Client: What is the target, and how does the starting design sit on it?

Target: MLKWIAGGAAAFFAGRYLLRLQKASQTIVTRTSLKVNRVGLSGIELKASIRLQNPNPVALAIQFPFLNLTHKDVSIGSSTVKNETIQLSENSEKTFDMAIQSAGWLTLIQVLGADIVQKIRSGQKVSLDLLATTSTQINGIPYEQQELIKLTI

Starting design: SEIEEALESLEPNELALEIYIDIVEEELKEMEEGGDENEEERRALRAMLRALRARLRIVRRLKRRLRRALA

This is the structural model for those sequences.
């Protein structure tokens, strides 16, 4: 009788703990900024800063985020996968800086169009609407969020 | 038409080559003040620039031939 009660209680608390983790991951807020860092033979190098906010009263273990940038559902660049876990304290935030290498110039022309790329080449200001998809794990639970970003070049 | 499709496929290639040339020319301009220390790098960049310019001439010649075929 005591063995079954202890087994049921342990399952109950494990279930409640998992629900708390799932609920906490749903309240994480991300903000992403992009800036052009360099223009080179391989394309455009961007600097991305991802601000992760943990408004929960529980510390979270965050996998270093992966960022993918798309234009009209086609990837134009992504960050490098980094296997690093970072502790994000309760009621705190952390900013993750990373470099993003764009696709090559031929692909950029095909995806963005020649008119946009010609404006970039001539030094005219261009505004691009990009979809930023941030992927990470929070306490081992997958997290993904999408954010529309306007990049000015 | 097949000719129009070929012309459309050449436009991105031409622009990419023009961008590559712009970048290499800027790098060479920055390196012209470097003296003997950068001679090997400048030589390699000049060789790359010649190859890129040759490729661009080929693309432009093909475009002219295709445009005449449309006339």
């Amino acid at each position: 009788m005591l063995k079954w009660i202890a087994g049921g209680a342990a399952a109950f608390f494990a279930g409640r703990y998992l629900l708390r983790l799932q609920k906490a991951s749903q309240t994480i807020v991300t903000r992403t900024s992009l800036k052009v860092n360099r223009v080179g033979l391989s394309g455009i190098e961007l600097k991305a800063s991802i601000r992760l906010q943990n408004p929960n009263p529980v510390a979270l273990a965050i996998q270093f985020p992966f960022l993918n940038l798309t234009h009209k559902d086609v990837s134009i660049g992504s960050s490098t996968v980094k296997n690093e876990t970072i502790q994000l304290s309760e009621n705190s935030e952390k900013t993750f800086d990373m470099a993003i290498q764009s696709a090559g110039w031929l692909t950029l022309i095909q995806v963005l169009g020649a008119d946009i790329v010609q404006k970039i080449r001539s030094g005219q200001k261009v505004s691009l609407d990009l979809l930023a998809t941030t992927s990470t794990q929070i306490n081992g639970i997958p997290y993904e969020q999408q954010e529309l970003i306007k990049l000015t070049i | 038409s097949e000719i129009e499709e070929a012309l459309e496929s050449l436009e991105p290639n031409e622009l990419a080559l023009e961008i590559y040339i712009d970048i290499v020319e800027e790098e060479l301009k920055e390196m012209e003040e470097g003296g003997d220390e950068n001679e090997e790098e400048r030589r390699a960049l000049r060789a790359m620039l010649r190859a890129l310019r040759a490729r661009l001439r080929i693309v432009r010649r093909l475009k002219r031939r295709l445009r005449r075929a449309l006339a």

Consultant: The target is an LEA-2 subgroup domain-containing late embryogenesis abundant protein from Cytophagales, possibly just one domain of it. The 71-residue minibinder lays its first helix against a helical patch spanning target Trp105 to Arg121 and a loop bearing Gly40 and Leu41. The structures and binding effects here, however plausible, are only predictions.

Client: What does P12Q+Y20Q+V24A do? Binder Pro12 rests on target Ile109, Tyr20 on Leu41 and Trp105, and Val24 grazes Leu41.

Consultant: The predicted effect is strongly positive, and all three changes carry forward. Gln12 keeps Ile109, while Gln20 and Ala24 make only faint contact. Binder Asn13 and Ala16 now meet target Leu106, and Ala16 also meets Trp105, though Leu15 loses Val117. Removing proline and trimming bulk may seat the helix better, but no single change can be credited.

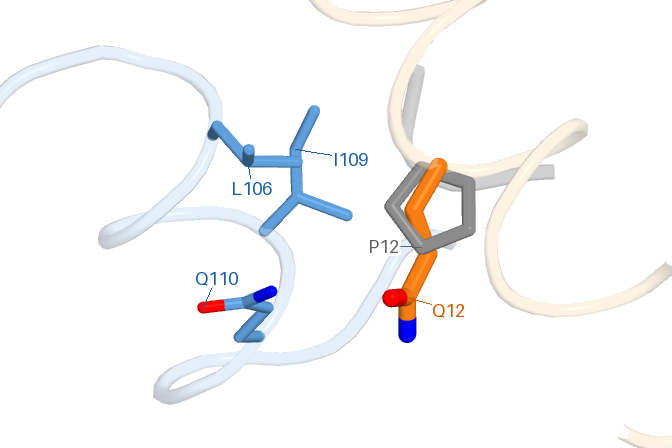
P12Q near target Leu106, Ile109 and Gln110, with old side chains gray, new ones orange and target residues blue. Each close-up shows one of several predicted models, with close polar atoms joined by dashes; the text goes by what most predictions agree on, which may be fewer bonds.

Client: And L15E+E18D? Binder Leu15 sits against target Ile109, Ala114 and Gln118, and Glu18 forms a salt bridge with Arg121.

Consultant: That is predicted to be very harmful, leaving no reliable pose. It probably puts a charge on a greasy patch while shortening the acid's reach.

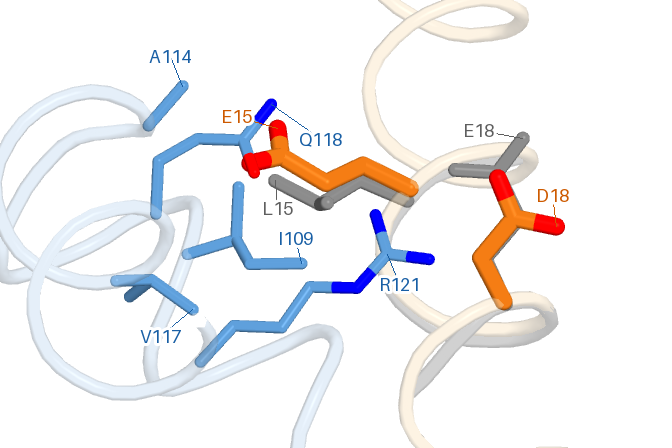
L15E+E18D overlaid on the earlier pose, near target Ile109, Ala114 and Arg121.

Client: What about D22H+I23Y? Binder Asp22 pairs with target Arg121, and Ile23 touches Gly40, Leu41 and Trp105.

Consultant: By the model, it is far less likely to bind, and its placement is uncertain. Histidine gives up the negative charge, and tyrosine may crowd the target's loop.

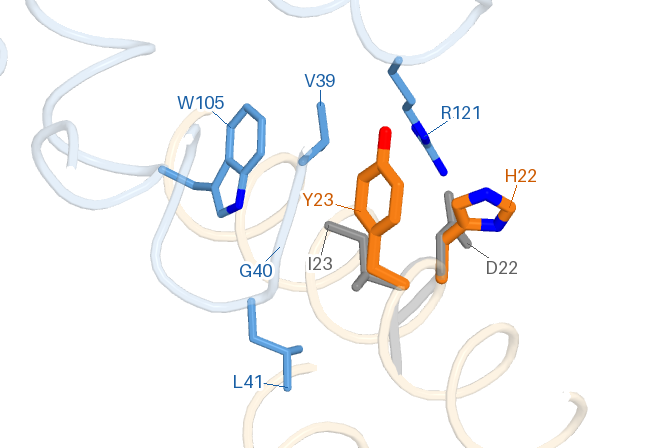
D22H+I23Y overlaid on the earlier pose, near target Gly40, Leu41, Trp105 and Arg121.

Client: How about I19V+E27D+L52F? Binder Ile19 contacts target Trp105 and Arg121, Glu27 skims Arg38 and Leu41, and Leu52, in the second helix, has no steady partner.

Consultant: The predicted effect is strongly negative, with no dependable pose. The contacts don't single out a cause.

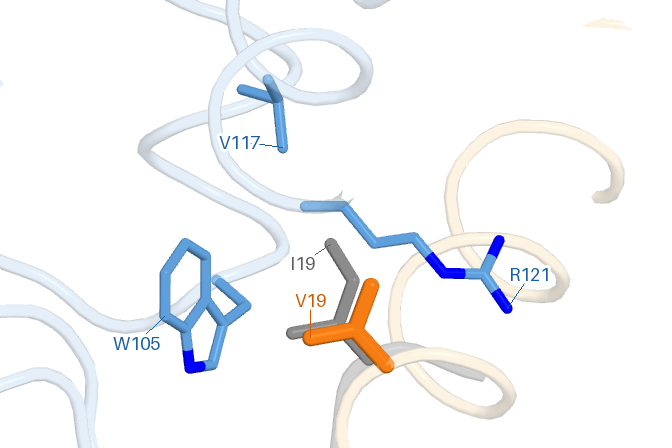
I19V overlaid on the earlier pose, near target Trp105, Val117 and Arg121.

Client: And Q20D+L45S? Both binder residues brush target Leu41, and Gln20 also brushes Trp105.

Consultant: The pair is predicted to be very harmful, and no clear pose emerges. Aspartate may suit those nonpolar neighbors poorly, and serine may loosen the packing of the binder's second helix.

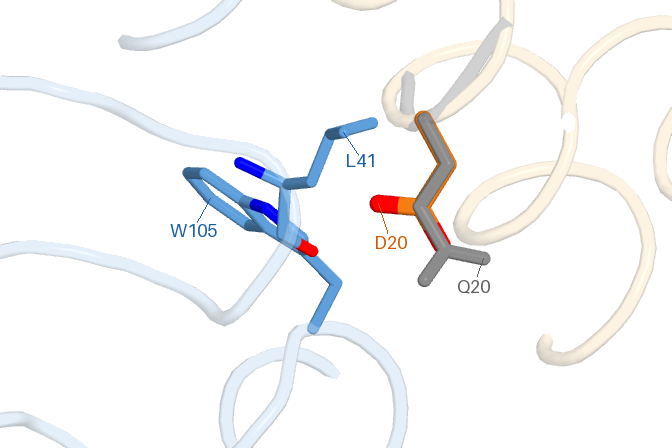
Q20D overlaid on the earlier pose, near target Leu41 and Trp105.

Client: What of L15M+I19M+A24W? Binder Leu15 and Ile19 lie on the target's helical patch, while Ala24 just reaches Leu41.

Consultant: This design is much less likely to bind, by the model, and finds no settled position. All three side chains remain hydrophobic, so shape or bulk may be the trouble.

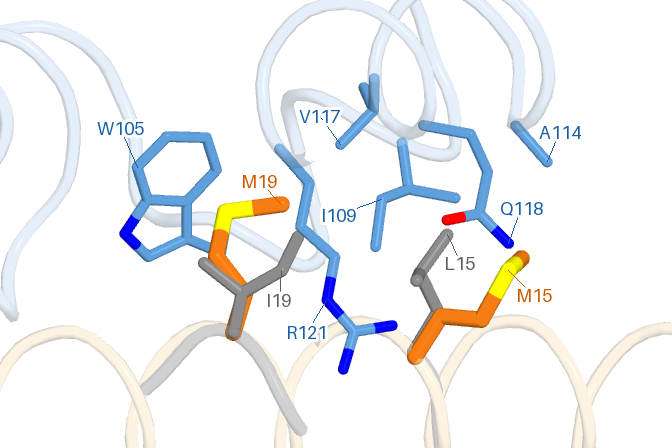
L15M+I19M overlaid on the earlier pose, near target Trp105, Ile109 and Arg121.

Client: And L15I+L45Q? Binder Leu15 touches target Ile109, Ala114 and Gln118, and Leu45 grazes Leu41.

Consultant: The predicted effect is sharply negative, with the pose in doubt. Isoleucine branches nearer the backbone and may fit worse, or glutamine may unsettle the fold.

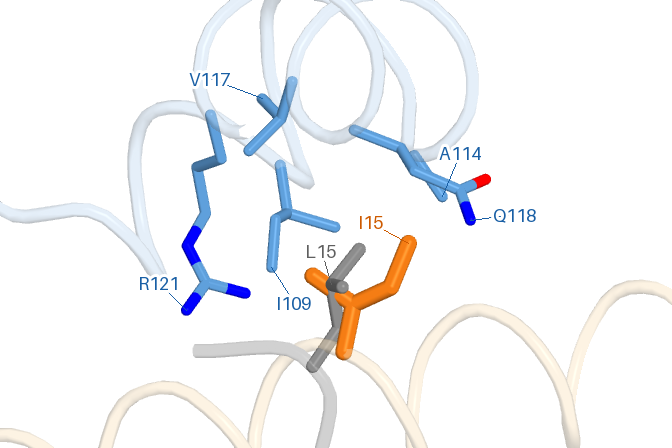
L15I near target Ile109, Ala114 and Gln118.

Client: What happens with N13M+A16F? Both binder residues contact target Leu106, and Ala16 also touches Trp105.

Consultant: It is predicted to be very harmful. Phe16 keeps both partners, but the binder shifts and Met13 has no lasting contact. The ring may wedge the helix away from where alanine lets it sit.

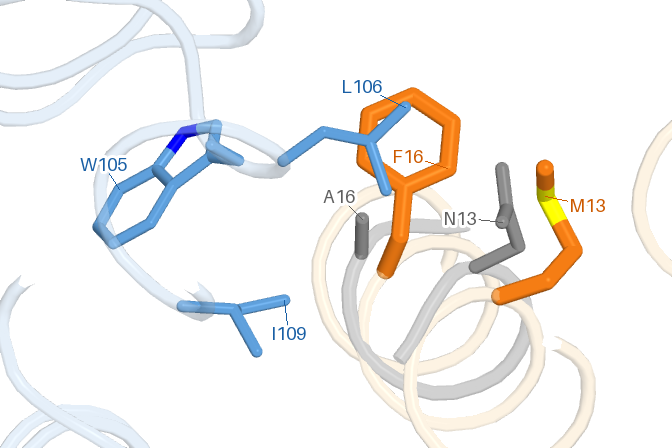
N13M+A16F near target Trp105, Leu106 and Ile109.

Client: And Q12S+D22T+L45P? Those binder positions meet target Ile109, Arg121 and, faintly, Leu41.

Consultant: Binding is far less likely, by the model, and no trustworthy pose remains. Threonine cannot form the salt bridge, and proline probably disrupts the second helix.

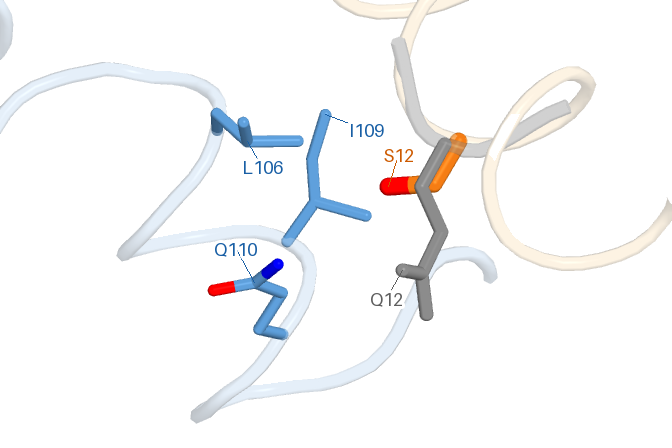
Q12S overlaid on the earlier pose, near target Leu106, Ile109 and Gln110.

Client: How does N13S+I19V+D22L fare? Binder Asn13 leans on target Leu106, Ile19 on Trp105 and Arg121, and Asp22 pairs with Arg121.

Consultant: The predicted effect is strongly negative. Ser13 scarcely reaches Leu106, Val19 touches Trp105 and Val117, and Leu22 lies against Ile120 and Arg121. Binder Gln12 loses target Ile109, and Leu15 loses Gln118. The new packing apparently cannot offset these losses and the missing salt bridge.

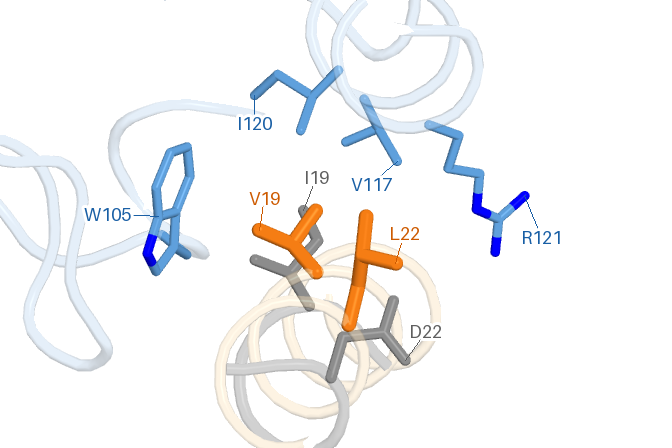
I19V+D22L near target Trp105, Val117, Ile120 and Arg121.

Client: And N13A+D22T, at the binder's contacts with target Leu106 and Arg121?

Consultant: That is predicted to be plainly harmful. Ala13 and Thr22 only graze those partners, suggesting that lost reach, lost charge or both matter.

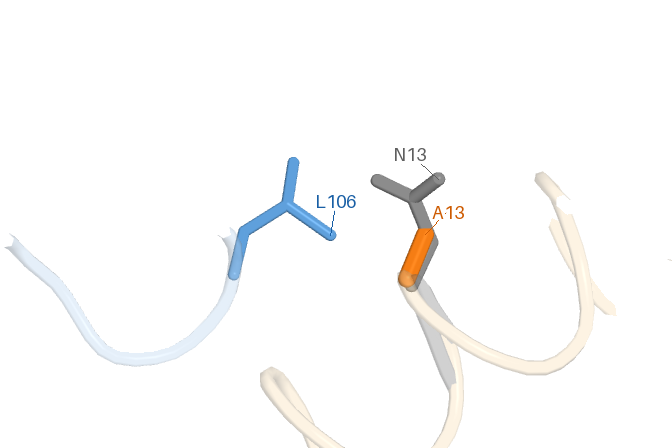
N13A near target Leu106.

Client: What about I19V+N38D? Binder Ile19 touches target Trp105 and Arg121, while binder Asn38, in a loop, has no steady target contact.

Consultant: The model makes it much less likely to bind, with no firm pose. The contacts don't explain so large a drop.

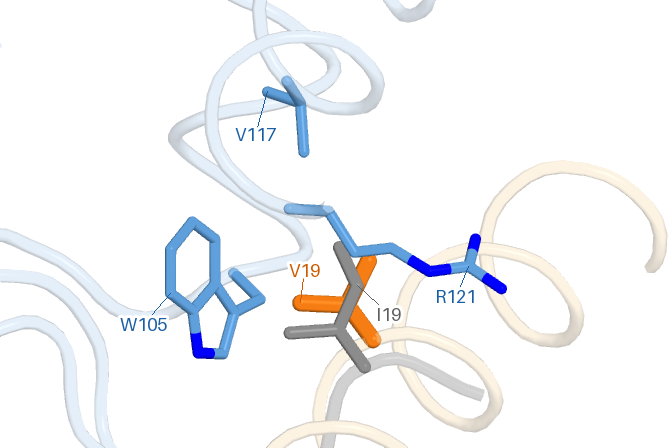
I19V near target Trp105, Val117 and Arg121.

Client: And D22P+L45A? Binder Asp22 pairs with target Arg121, and Leu45 brushes Leu41.

Consultant: These changes are predicted to be very harmful, leaving the placement unresolved. Proline removes the charge and probably distorts the binding helix.

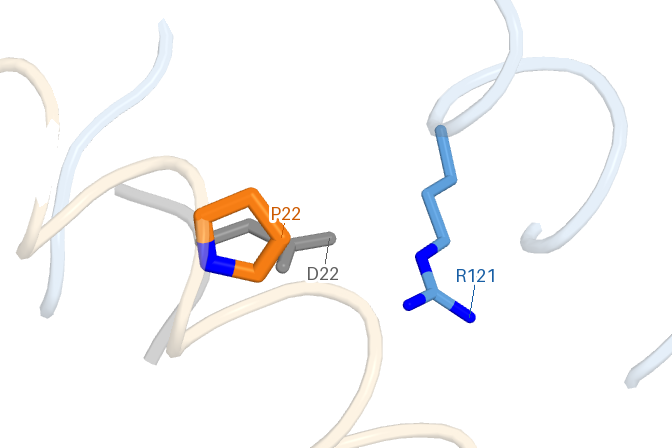
D22P overlaid on the earlier pose, near target Arg121.

Client: What does D22F+A24E do? It replaces the binder's acid at target Arg121 and its light touch on Leu41.

Consultant: The predicted effect is heavily negative, without a reliable pose. An acid at binder position 24 apparently cannot stand in for the one facing Arg121.

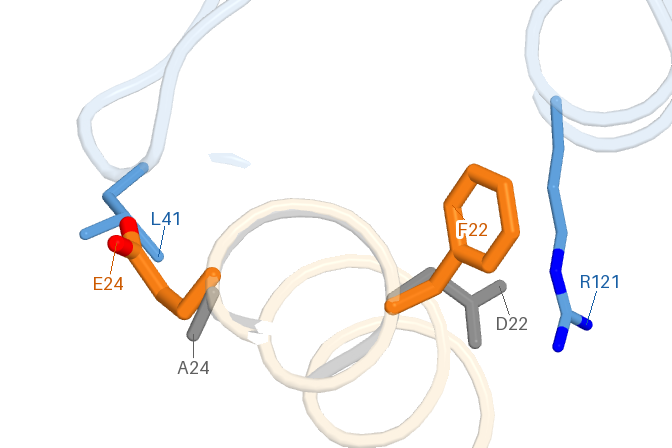
D22F+A24E overlaid on the earlier pose, near target Leu41 and Arg121.

Client: And N13I+I19V? Binder Asn13 sits on target Leu106, and Ile19 on Trp105 and Arg121.

Consultant: This is predicted to be clearly helpful, and both changes join the best design so far. Ile13 and Val19 keep those partners, while binder Leu15 regains target Val117 and Ile23 adds Val39. Isoleucine plausibly suits greasy Leu106 better than asparagine does. Neither change appears alone, and Val19's earlier showings suggest its value depends on what accompanies it.

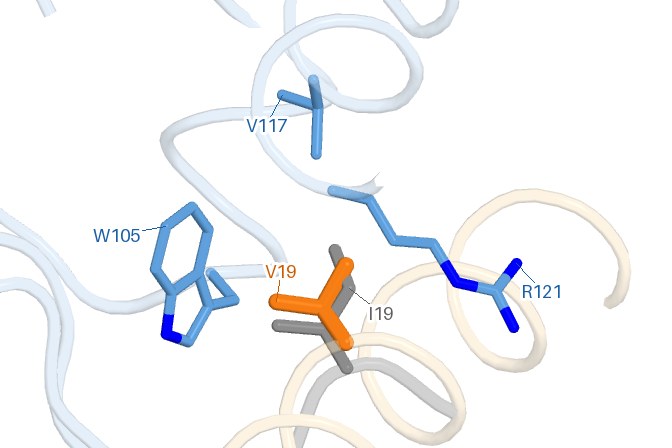
I19V near target Trp105, Val117 and Arg121.

Client: How about Q12M+I13L+L52Y? Binder Gln12 contacts target Ile109, Ile13 contacts Leu106, and Leu52 now grazes Leu41.

Consultant: It is predicted to be harmless but no real gain, so it isn't kept. Met12 adds Gln110 to Ile109, Leu13 hardly reaches Leu106, and Tyr52 still grazes Leu41. The gain and loss may cancel.

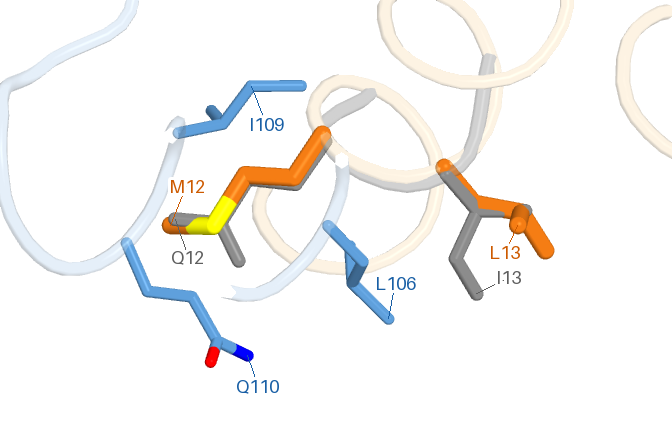
Q12M+I13L near target Leu106, Ile109 and Gln110.

Client: And E5R+V19T? Binder Glu5 has no steady partner, and Val19 rests on target Trp105 and Arg121.

Consultant: By the model, this is far less likely to bind, and the pose is uncertain. Threonine resembles valine in shape but may place a hydroxyl where nonpolar contact is needed. The charge reversal could contribute too.

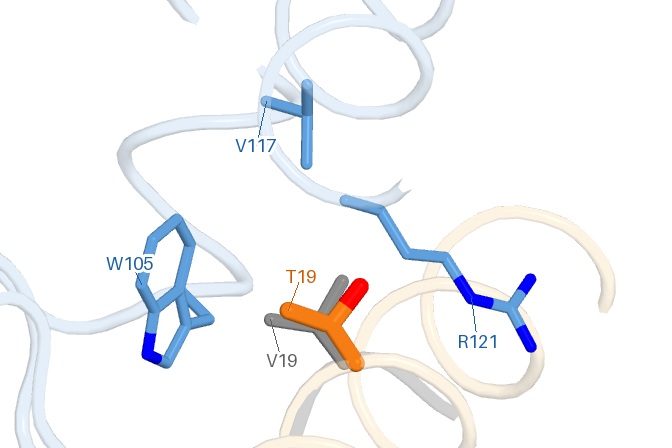
V19T overlaid on the earlier pose, near target Trp105, Val117 and Arg121.

Client: What about V19A+D22H+E27K? Binder Val19 touches target Trp105 and Arg121, and Asp22 and Glu27 form salt bridges with Arg121 and Arg38.

Consultant: The predicted effect is strongly negative, with no credible pose. Alanine offers less packing, both acids are gone, and lysine probably repels Arg38.

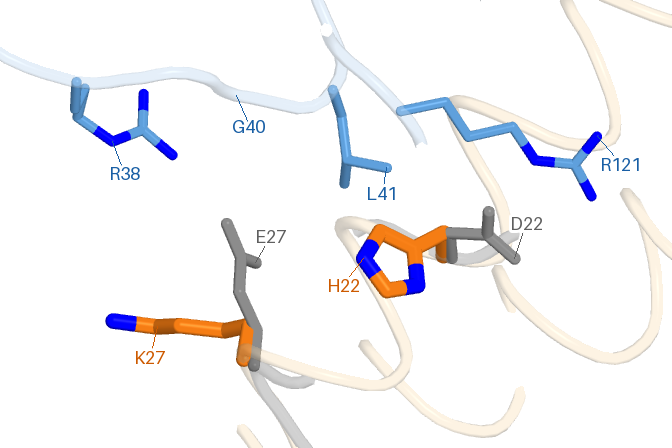
D22H+E27K overlaid on the earlier pose, near target Arg38, Leu41 and Arg121.

Client: Which design is best overall?

Consultant: The one carrying P12Q+N13I+I19V+Y20Q+V24A. It is far more likely to bind than the start, by the model, and its interface is predicted with confidence.

Final design: SEIEEALESLEQIELALEVQIDIAEEELKEMEEGGDENEEERRALRAMLRALRARLRIVRRLKRRLRRALA

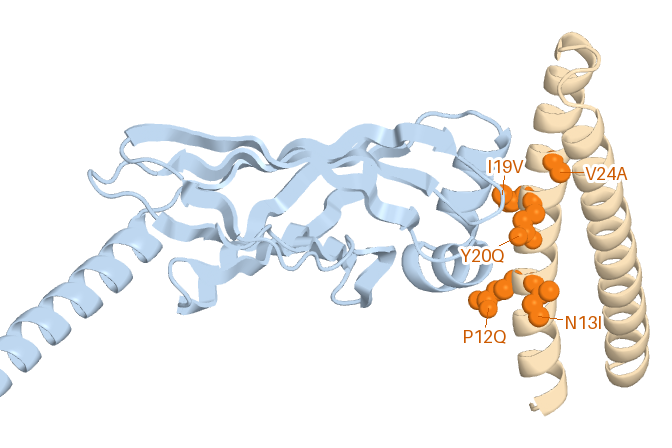
The final complex, with the target pale blue, the binder pale orange and side chains that differ from the start as orange spheres.

Client: So what does this target want?

Consultant: The predictions favor a helix with a compact nonpolar face. On the binder, that means Ile13 against target Leu106, Leu15 against Ile109, Ala114, Val117 and Gln118, small Ala16 against Trp105 and Leu106, Val19 against Trp105 and Arg121, and Ile23 against Val39 through Leu41 and Trp105. Position 12 covers target Ile109 with glutamine or methionine, and Gln20 hydrogen-bonds to the backbone of target Leu41.

They also favor acids facing the target's arginines, with Glu18 and Asp22 at Arg121 and Glu27 at Arg38. They disfavor losing those charges, large rings at binder positions 16 and 23, polar residues at 15 and 19, new helical prolines and replacing Leu45. Because the changes come in groups, each preference is an inference.